A nanobody against the regulatory protein zeste

The nanobody covers a largely helical surface of the regulatory protein zeste from Rhipicephalus sanguineus, where alanines and an isoleucine lie among acidic side chains. All structures and outcomes here are computational predictions, so the effects on binding are computed estimates that have not been measured by experiment.

Target: MAEGASTSGTRGPRVSEGQREIVLAFMEEHPQLVSRAVELGPHFTVADRRRLWQQLADALNAEGPAQKRVDMWQEWWRKAVHDARHDAAAVAEVQR

Starting nanobody: EVQLVESGGGLVQAGGSLRLSCVASGISISSNPLAWYRQPPGNERDWVATIGKGGTAYADSVKGRFTVSRDNAKNTLYLQMNSLEPEDTATYYCWDIRNRIWGQGTLVTVSS

This is the structural model for those sequences.
Amino acid sequence: MAEGASTSGTRGPRVSEGQREIVLAFMEEHPQLVSRAVELGPHFTVADRRRLWQQLADALNAEGPAQKRVDMWQEWWRKAVHDARHDAAAVAEVQR
Amino acid sequence: EVQLVESGGGLVQAGGSLRLSCVASGISISSNPLAWYRQPPGNERDWVATIGKGGTAYADSVKGRFTVSRDNAKNTLYLQMNSLEPEDTATYYCWDIRNRIWGQGTLVTVSS
Repeated sequence: MAEGASTSGTRGPRVSEGQREIVLAFMEEHPQLVSRAVELGPHFTVADRRRLWQQLADALNAEGPAQKRVDMWQEWWRKAVHDARHDAAAVAEVQR
Repeated sequence: EVQLVESGGGLVQAGGSLRLSCVASGISISSNPLAWYRQPPGNERDWVATIGKGGTAYADSVKGRFTVSRDNAKNTLYLQMNSLEPEDTATYYCWDIRNRIWGQGTLVTVSS
């Protein structure tokens, strides 16, 4: 397979390693956002989840290069978790 | 070895201003994504602001009042806080996202 040019571009840049580091660090600090934990405890509301996702999206967009609305970052995360679960070795990083 | 040390907290009247500093050692901060968080008394840590390669982002509750910046020569992250409200009372922490290192925090108390 031929190597492409830069992985970023003016039309739909890819999520960078720096952005993935932000996501992983954020999820470690807010385990309530991991899908299996989303319905735990009366102290973590739907409004709390929405607020945290907006905060994460804003931080990711500040890092760049990928730029997405909150719902698109959420969809990206769901796909990343799904893909990681298919790759058994990566599942542990996501489910904590 | 990465170390982050916050300073600049204190007691301030509502409507006032403070500037917090976070001095980094063991790394250059110029390329790292860095964040400010705060923990109000009796509550969880909340995100305040992030500075990354492409710019800055702020929590809605602080937009227009707080400004994050960095001074590469001093290896220091700043949080300028204006128009402070009692709800801003918290311990403020800086966070090196890549290295997963937190500072020890600096207390800000805003009185009415």

The binder's CDR2 loop meets the target from Asp58 to Glu63, CDR1 touches Ile22, and CDR3 lies along the helix from Glu21 to Glu29. Each mutant is made from the working design, the best so far, and compared with it.

P33L and A57W together alter a CDR1 proline resting on target Ile22 and a CDR2 alanine against target Asp58. The mutant ranks far lower. It has no reliable placement on the target; either larger side chain may crowd the interface.

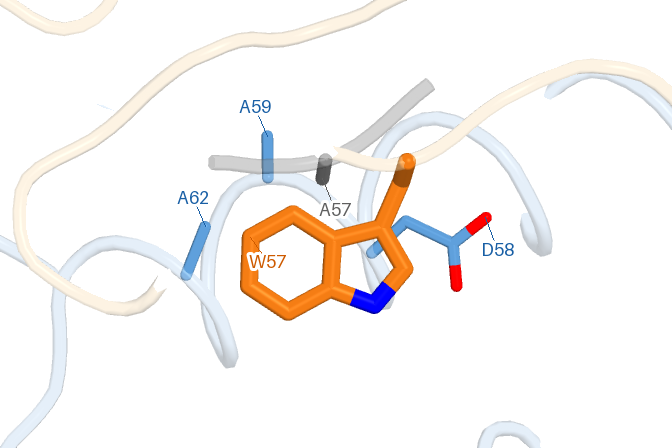
A57W near target Asp58, Ala59 and Ala62, with the old side chain gray, the new one orange and target residues blue. These views use one predicted model apiece and draw its polar contacts as dashes; only those that persist from model to model count as bonds in the text.

G55L replaces a CDR2 glycine whose backbone hydrogen-bonds to that of target Ala62. The calculation strongly disfavors it. No dependable complex emerges, perhaps because the loop needs a conformation most accessible to glycine.

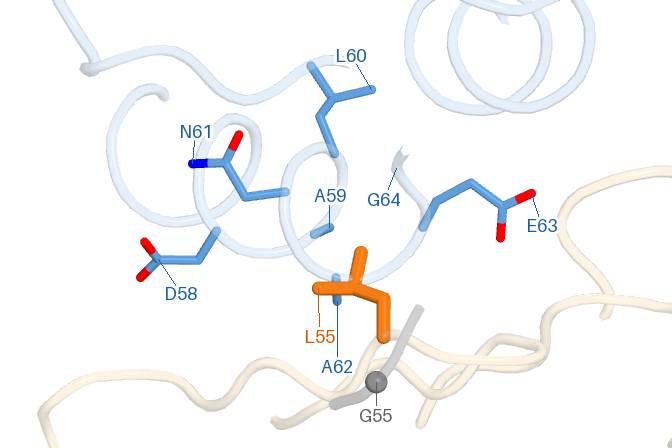
G55L laid onto the earlier design's pose, beside target Asp58 through Gly64.

G52E puts an acid where a CDR2 glycine grazes target Ala62 and Glu63. It is predicted to be very harmful. The binder's position becomes uncertain, and glutamate probably brings both excess bulk and a charge that Glu63 repels.

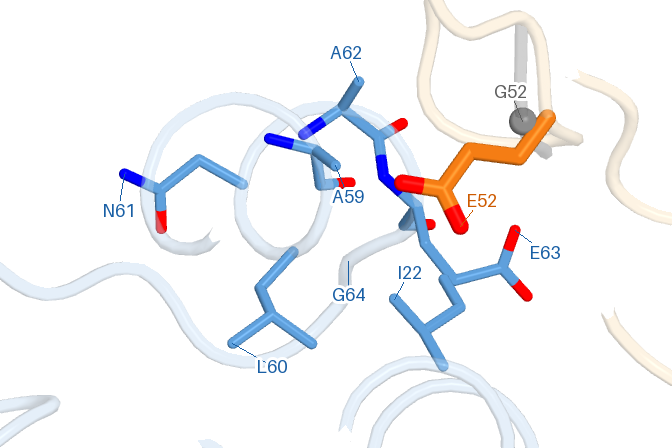
G52E overlaid on the earlier pose, near target Ile22 and Ala59 through Gly64.

In T50D, the CDR2 threonine lying against target Ala59 becomes aspartate. This is predicted to destabilize the complex greatly, and no clear arrangement is found. A carboxylate would likely shed water here with no compensation from alanine's methyl group.

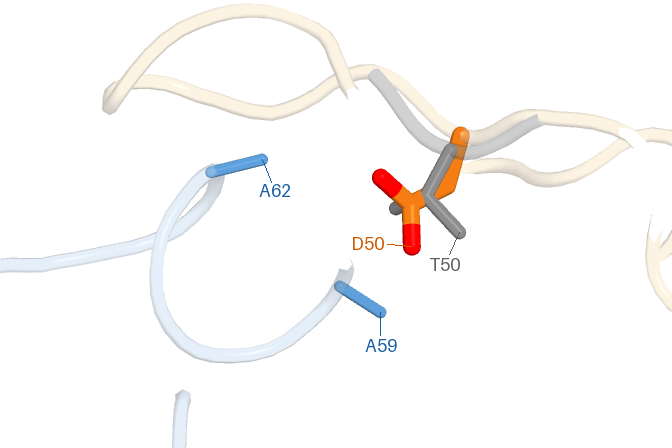
T50D overlaid on the earlier pose, near target Ala59 and Ala62.

I97G and R100L both change CDR3, where Ile97 contacts target Ile22, and Arg100 lies over target Ala25 and forms a salt bridge with Glu28. The pair ranks much lower and cannot be placed with confidence. Lost nonpolar contact, lost charge pairing or both could be responsible.

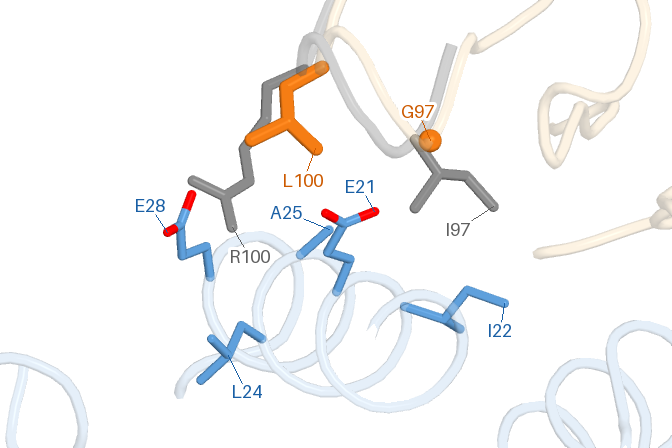
R100L and I97G on the earlier pose, with target Glu21, Ile22, Ala25 and Glu28.

R98K exchanges the CDR3 arginine that forms a salt bridge with target Glu21 for lysine. The mutant ranks higher and becomes the working design. Lys98 only brushes Glu21, and binder Trp47 loses its contact with target Asp58, so the contacts do not explain the gain.

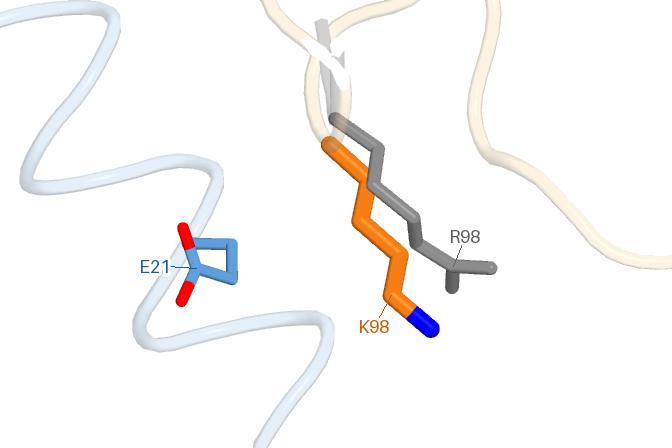
R98K beside target Glu21.

G55K places lysine at the glycine bonded to the backbone of target Ala62. It is disfavored by the calculation. Lys55 leans on Ala62 and hydrogen-bonds to target Gln67, while binder Arg45 pairs with target Glu29. However, binder positions 54 and 55 lose their backbone bonds, which seem to be worth more.

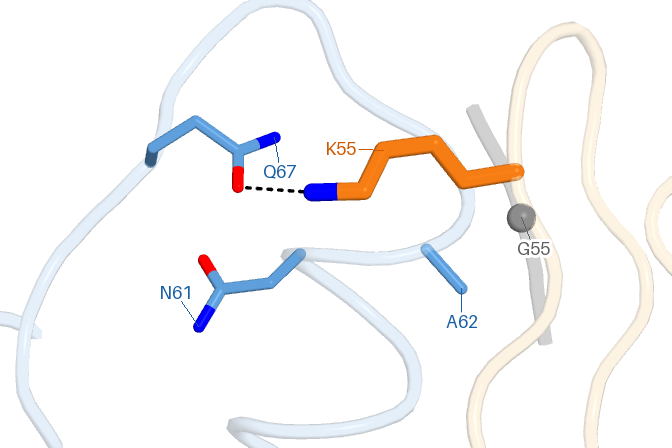
G55K with target Asn61, Ala62 and Gln67.

N32L changes a CDR1 asparagine that has no lasting contact with the target. The mutation is predicted to be harmless but no help, and is not kept. Leucine finds no steady partner either, which probably explains the indifference.

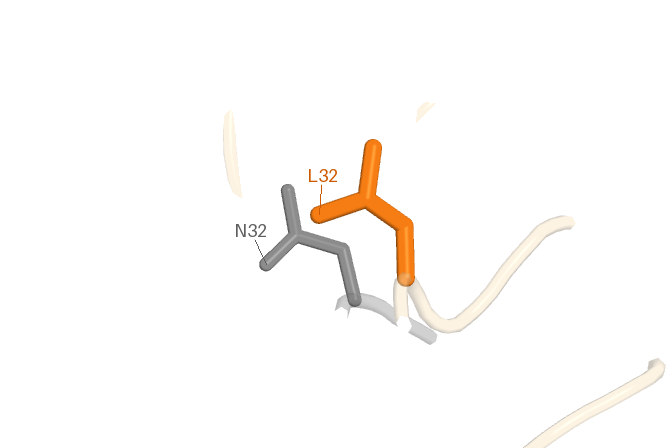
N32L, with no target residue close enough to draw.

P33I and G54T come together. Binder Pro33 now touches target Ile22 and Glu63, and Gly54 in CDR2 bonds to the backbones of target Ala62 and Glu63. The ranking is about the same, and neither mutation is retained. Ile33 adds contact with target Ala59, while Thr54 keeps the Ala62 bond and rests against Glu63. Binder Lys53 gains a salt bridge to Glu63, but binder Trp95 leaves target Ala25, so gains and losses may cancel.

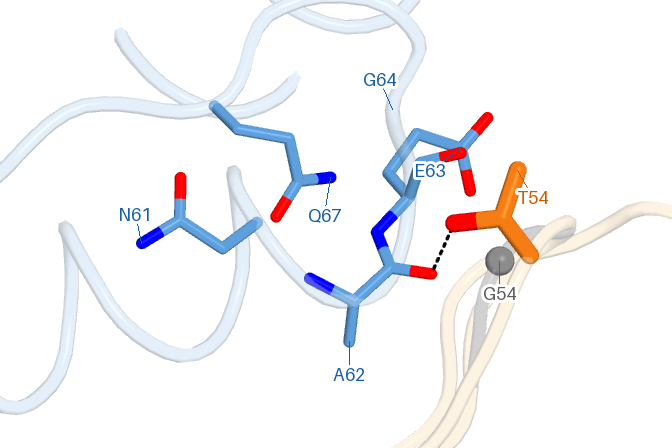
G54T with target Asn61 through Gly64 and Gln67.

G55N substitutes asparagine for the glycine paired with the backbone of target Ala62. It ranks far lower. Asn55 touches Ala62 and bonds to the backbone of target Asn61, but the original backbone hydrogen bonds of binder residues 53 to 55 disappear. As with lysine, a side chain here appears to pull the loop out of register.

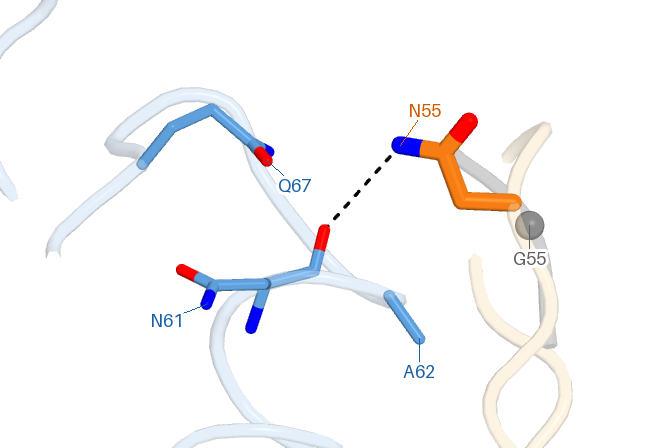
G55N with target Asn61, Ala62 and Gln67.

G52W introduces tryptophan at the glycine that skims target Ala62 and Glu63. A large destabilization of the complex is predicted, with no settled binding geometry. Since this uncharged residue fares like glutamate, lack of room is the likelier common cause.

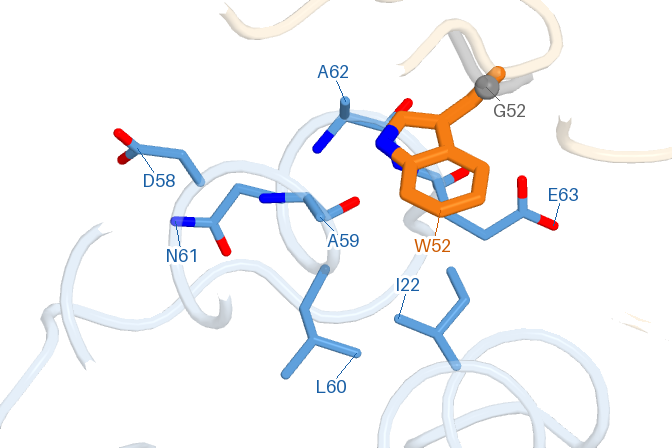
G52W on the earlier pose, near target Ile22 and Asp58 through Glu63.

G54P alters the glycine whose backbone bonds to target Ala62 and Glu63. The mutant is heavily disfavored by the calculation, and its placement is unresolved. Proline has no amide hydrogen to donate and restricts the backbone, either of which could spoil the pairing.

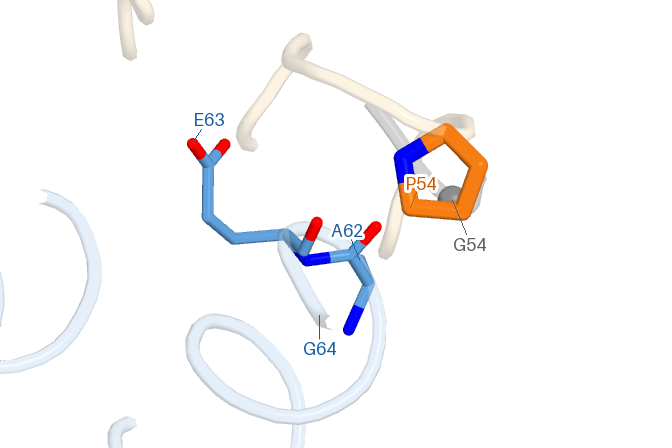
G54P with target Ala62, Glu63 and Gly64.

G52N and A57V modify two small CDR2 residues, the first lightly touching target Ala62 and Glu63, the second against target Asp58. Together they are predicted to be very harmful, and yield no convincing complex. Crowding at position 52 would fit the earlier mutants, though valine may contribute.

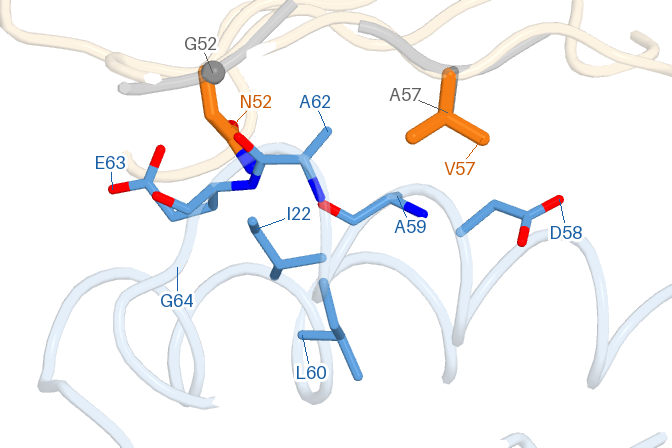
A57V and G52N on the earlier pose, near target Ile22, Asp58, Ala59, Ala62 and Glu63.

G55S accompanies Y58D in CDR2. The glycine bonds to target Ala62, while binder Tyr58 makes marginal contact with target Asp58. This mutant ranks much lower and lacks a well-defined position. Serine may disturb the loop, and the new aspartate may be repelled by the target's, but the effects cannot be separated.

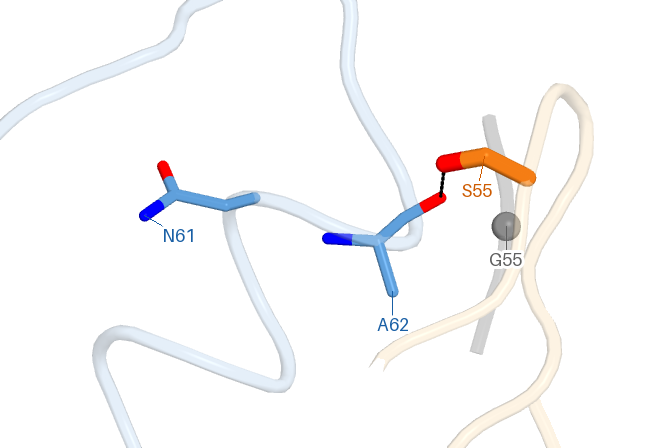
G55S with target Asn61 and Ala62.

G54R puts arginine at the glycine bonded to the backbones of target Ala62 and Glu63. The calculation favors it, and it joins R98K in the working design. Arg54 keeps the Ala62 bond and now lies against Glu63, which gains a salt bridge from binder Lys53. That bridge also appears in the threonine-containing mutant without net benefit, so added positive charge near an acidic surface may be what matters.

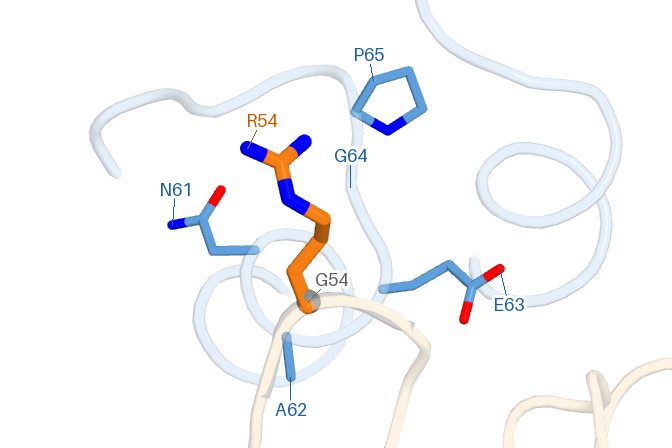
G54R with target Asn61 through Pro65.

W95L and I97M change the nonpolar part of CDR3, where Trp95 contacts target Ala25 and Glu29, and Ile97 contacts target Ile22. The pair ranks far higher and is carried forward. Leu95 scarcely reaches Ala25, Met97 spans Ile22 and Ala25, and binder Trp47 gains contact with target Phe26. Salt bridges from binder Lys53 to target Glu63 and binder Arg100 to target Glu21 are lost. A smaller residue beside a flexible one may let the nonpolar surfaces settle closer, although neither mutation can be credited alone.

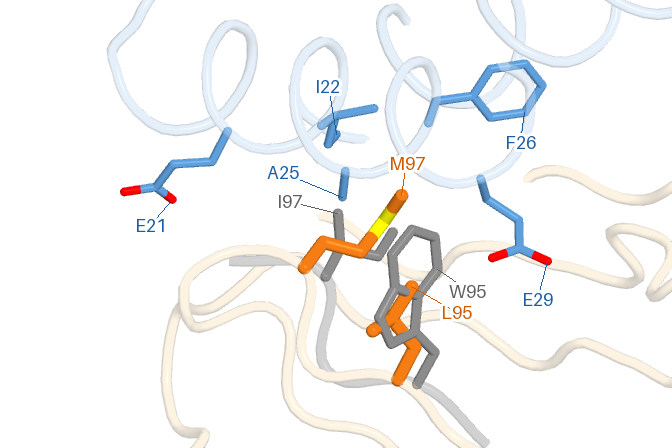
I97M and W95L with target Glu21, Ile22, Ala25, Phe26 and Glu29.

P33D and G55P replace the proline on target Ile22 and the glycine bonded to target Ala62. They are predicted to destabilize the complex severely, leaving no trustworthy arrangement. A charge against isoleucine and a constrained CDR2 backbone are both plausible causes.

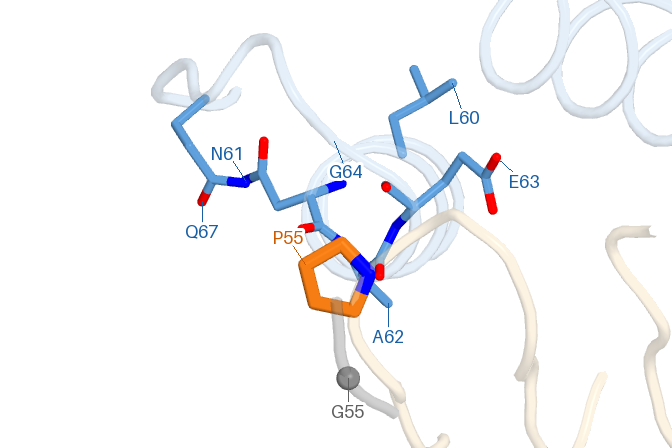
G55P on the earlier pose, near target Leu60 through Gly64 and Gln67.

The best design overall carries G54R, W95L, I97M and R98K. It ranks far higher than the start, and its interface is modeled with confidence.

Final nanobody: EVQLVESGGGLVQAGGSLRLSCVASGISISSNPLAWYRQPPGNERDWVATIGKRGTAYADSVKGRFTVSRDNAKNTLYLQMNSLEPEDTATYYCLDMKNRIWGQGTLVTVSS

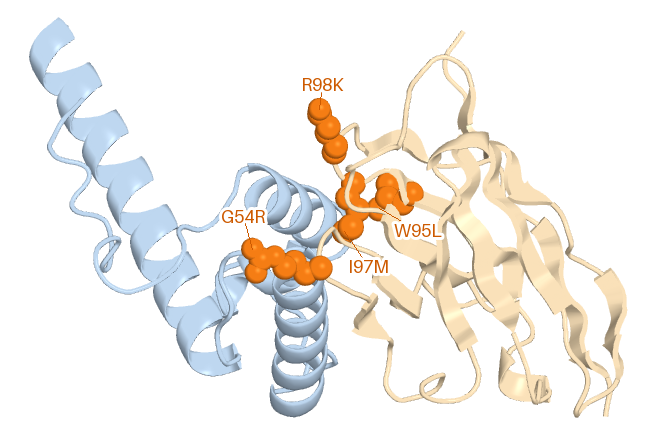
The final complex, with the target pale blue, the binder pale orange and side chains that differ from the start as orange spheres.

The predictions favor a binder whose CDR2 backbone hydrogen-bonds to the helix end at target Ala62 and Glu63. They prefer glycine at binder positions 52 and 55, whereas position 54 has room for a side chain and benefits from arginine. Nearby, compact Thr50 and Ala57 of the binder fit against target Ala59 and Asp58.

On the other helix, the favored design covers target Ile22, Ala25 and Phe26 with nonpolar Pro33, Met97 and Trp47, with Leu95 accompanying the methionine. Basic side chains meet the surrounding acids: binder Lys98 at target Glu21, Arg100 at Glu28, and Arg45 at Glu29, which framework Tyr37 and Trp102 also touch. The calculations argue against side chains at binder positions 52 and 55, proline at 54, an acid at 50, and removing the nonpolar side chain at 97 together with the charge at 100.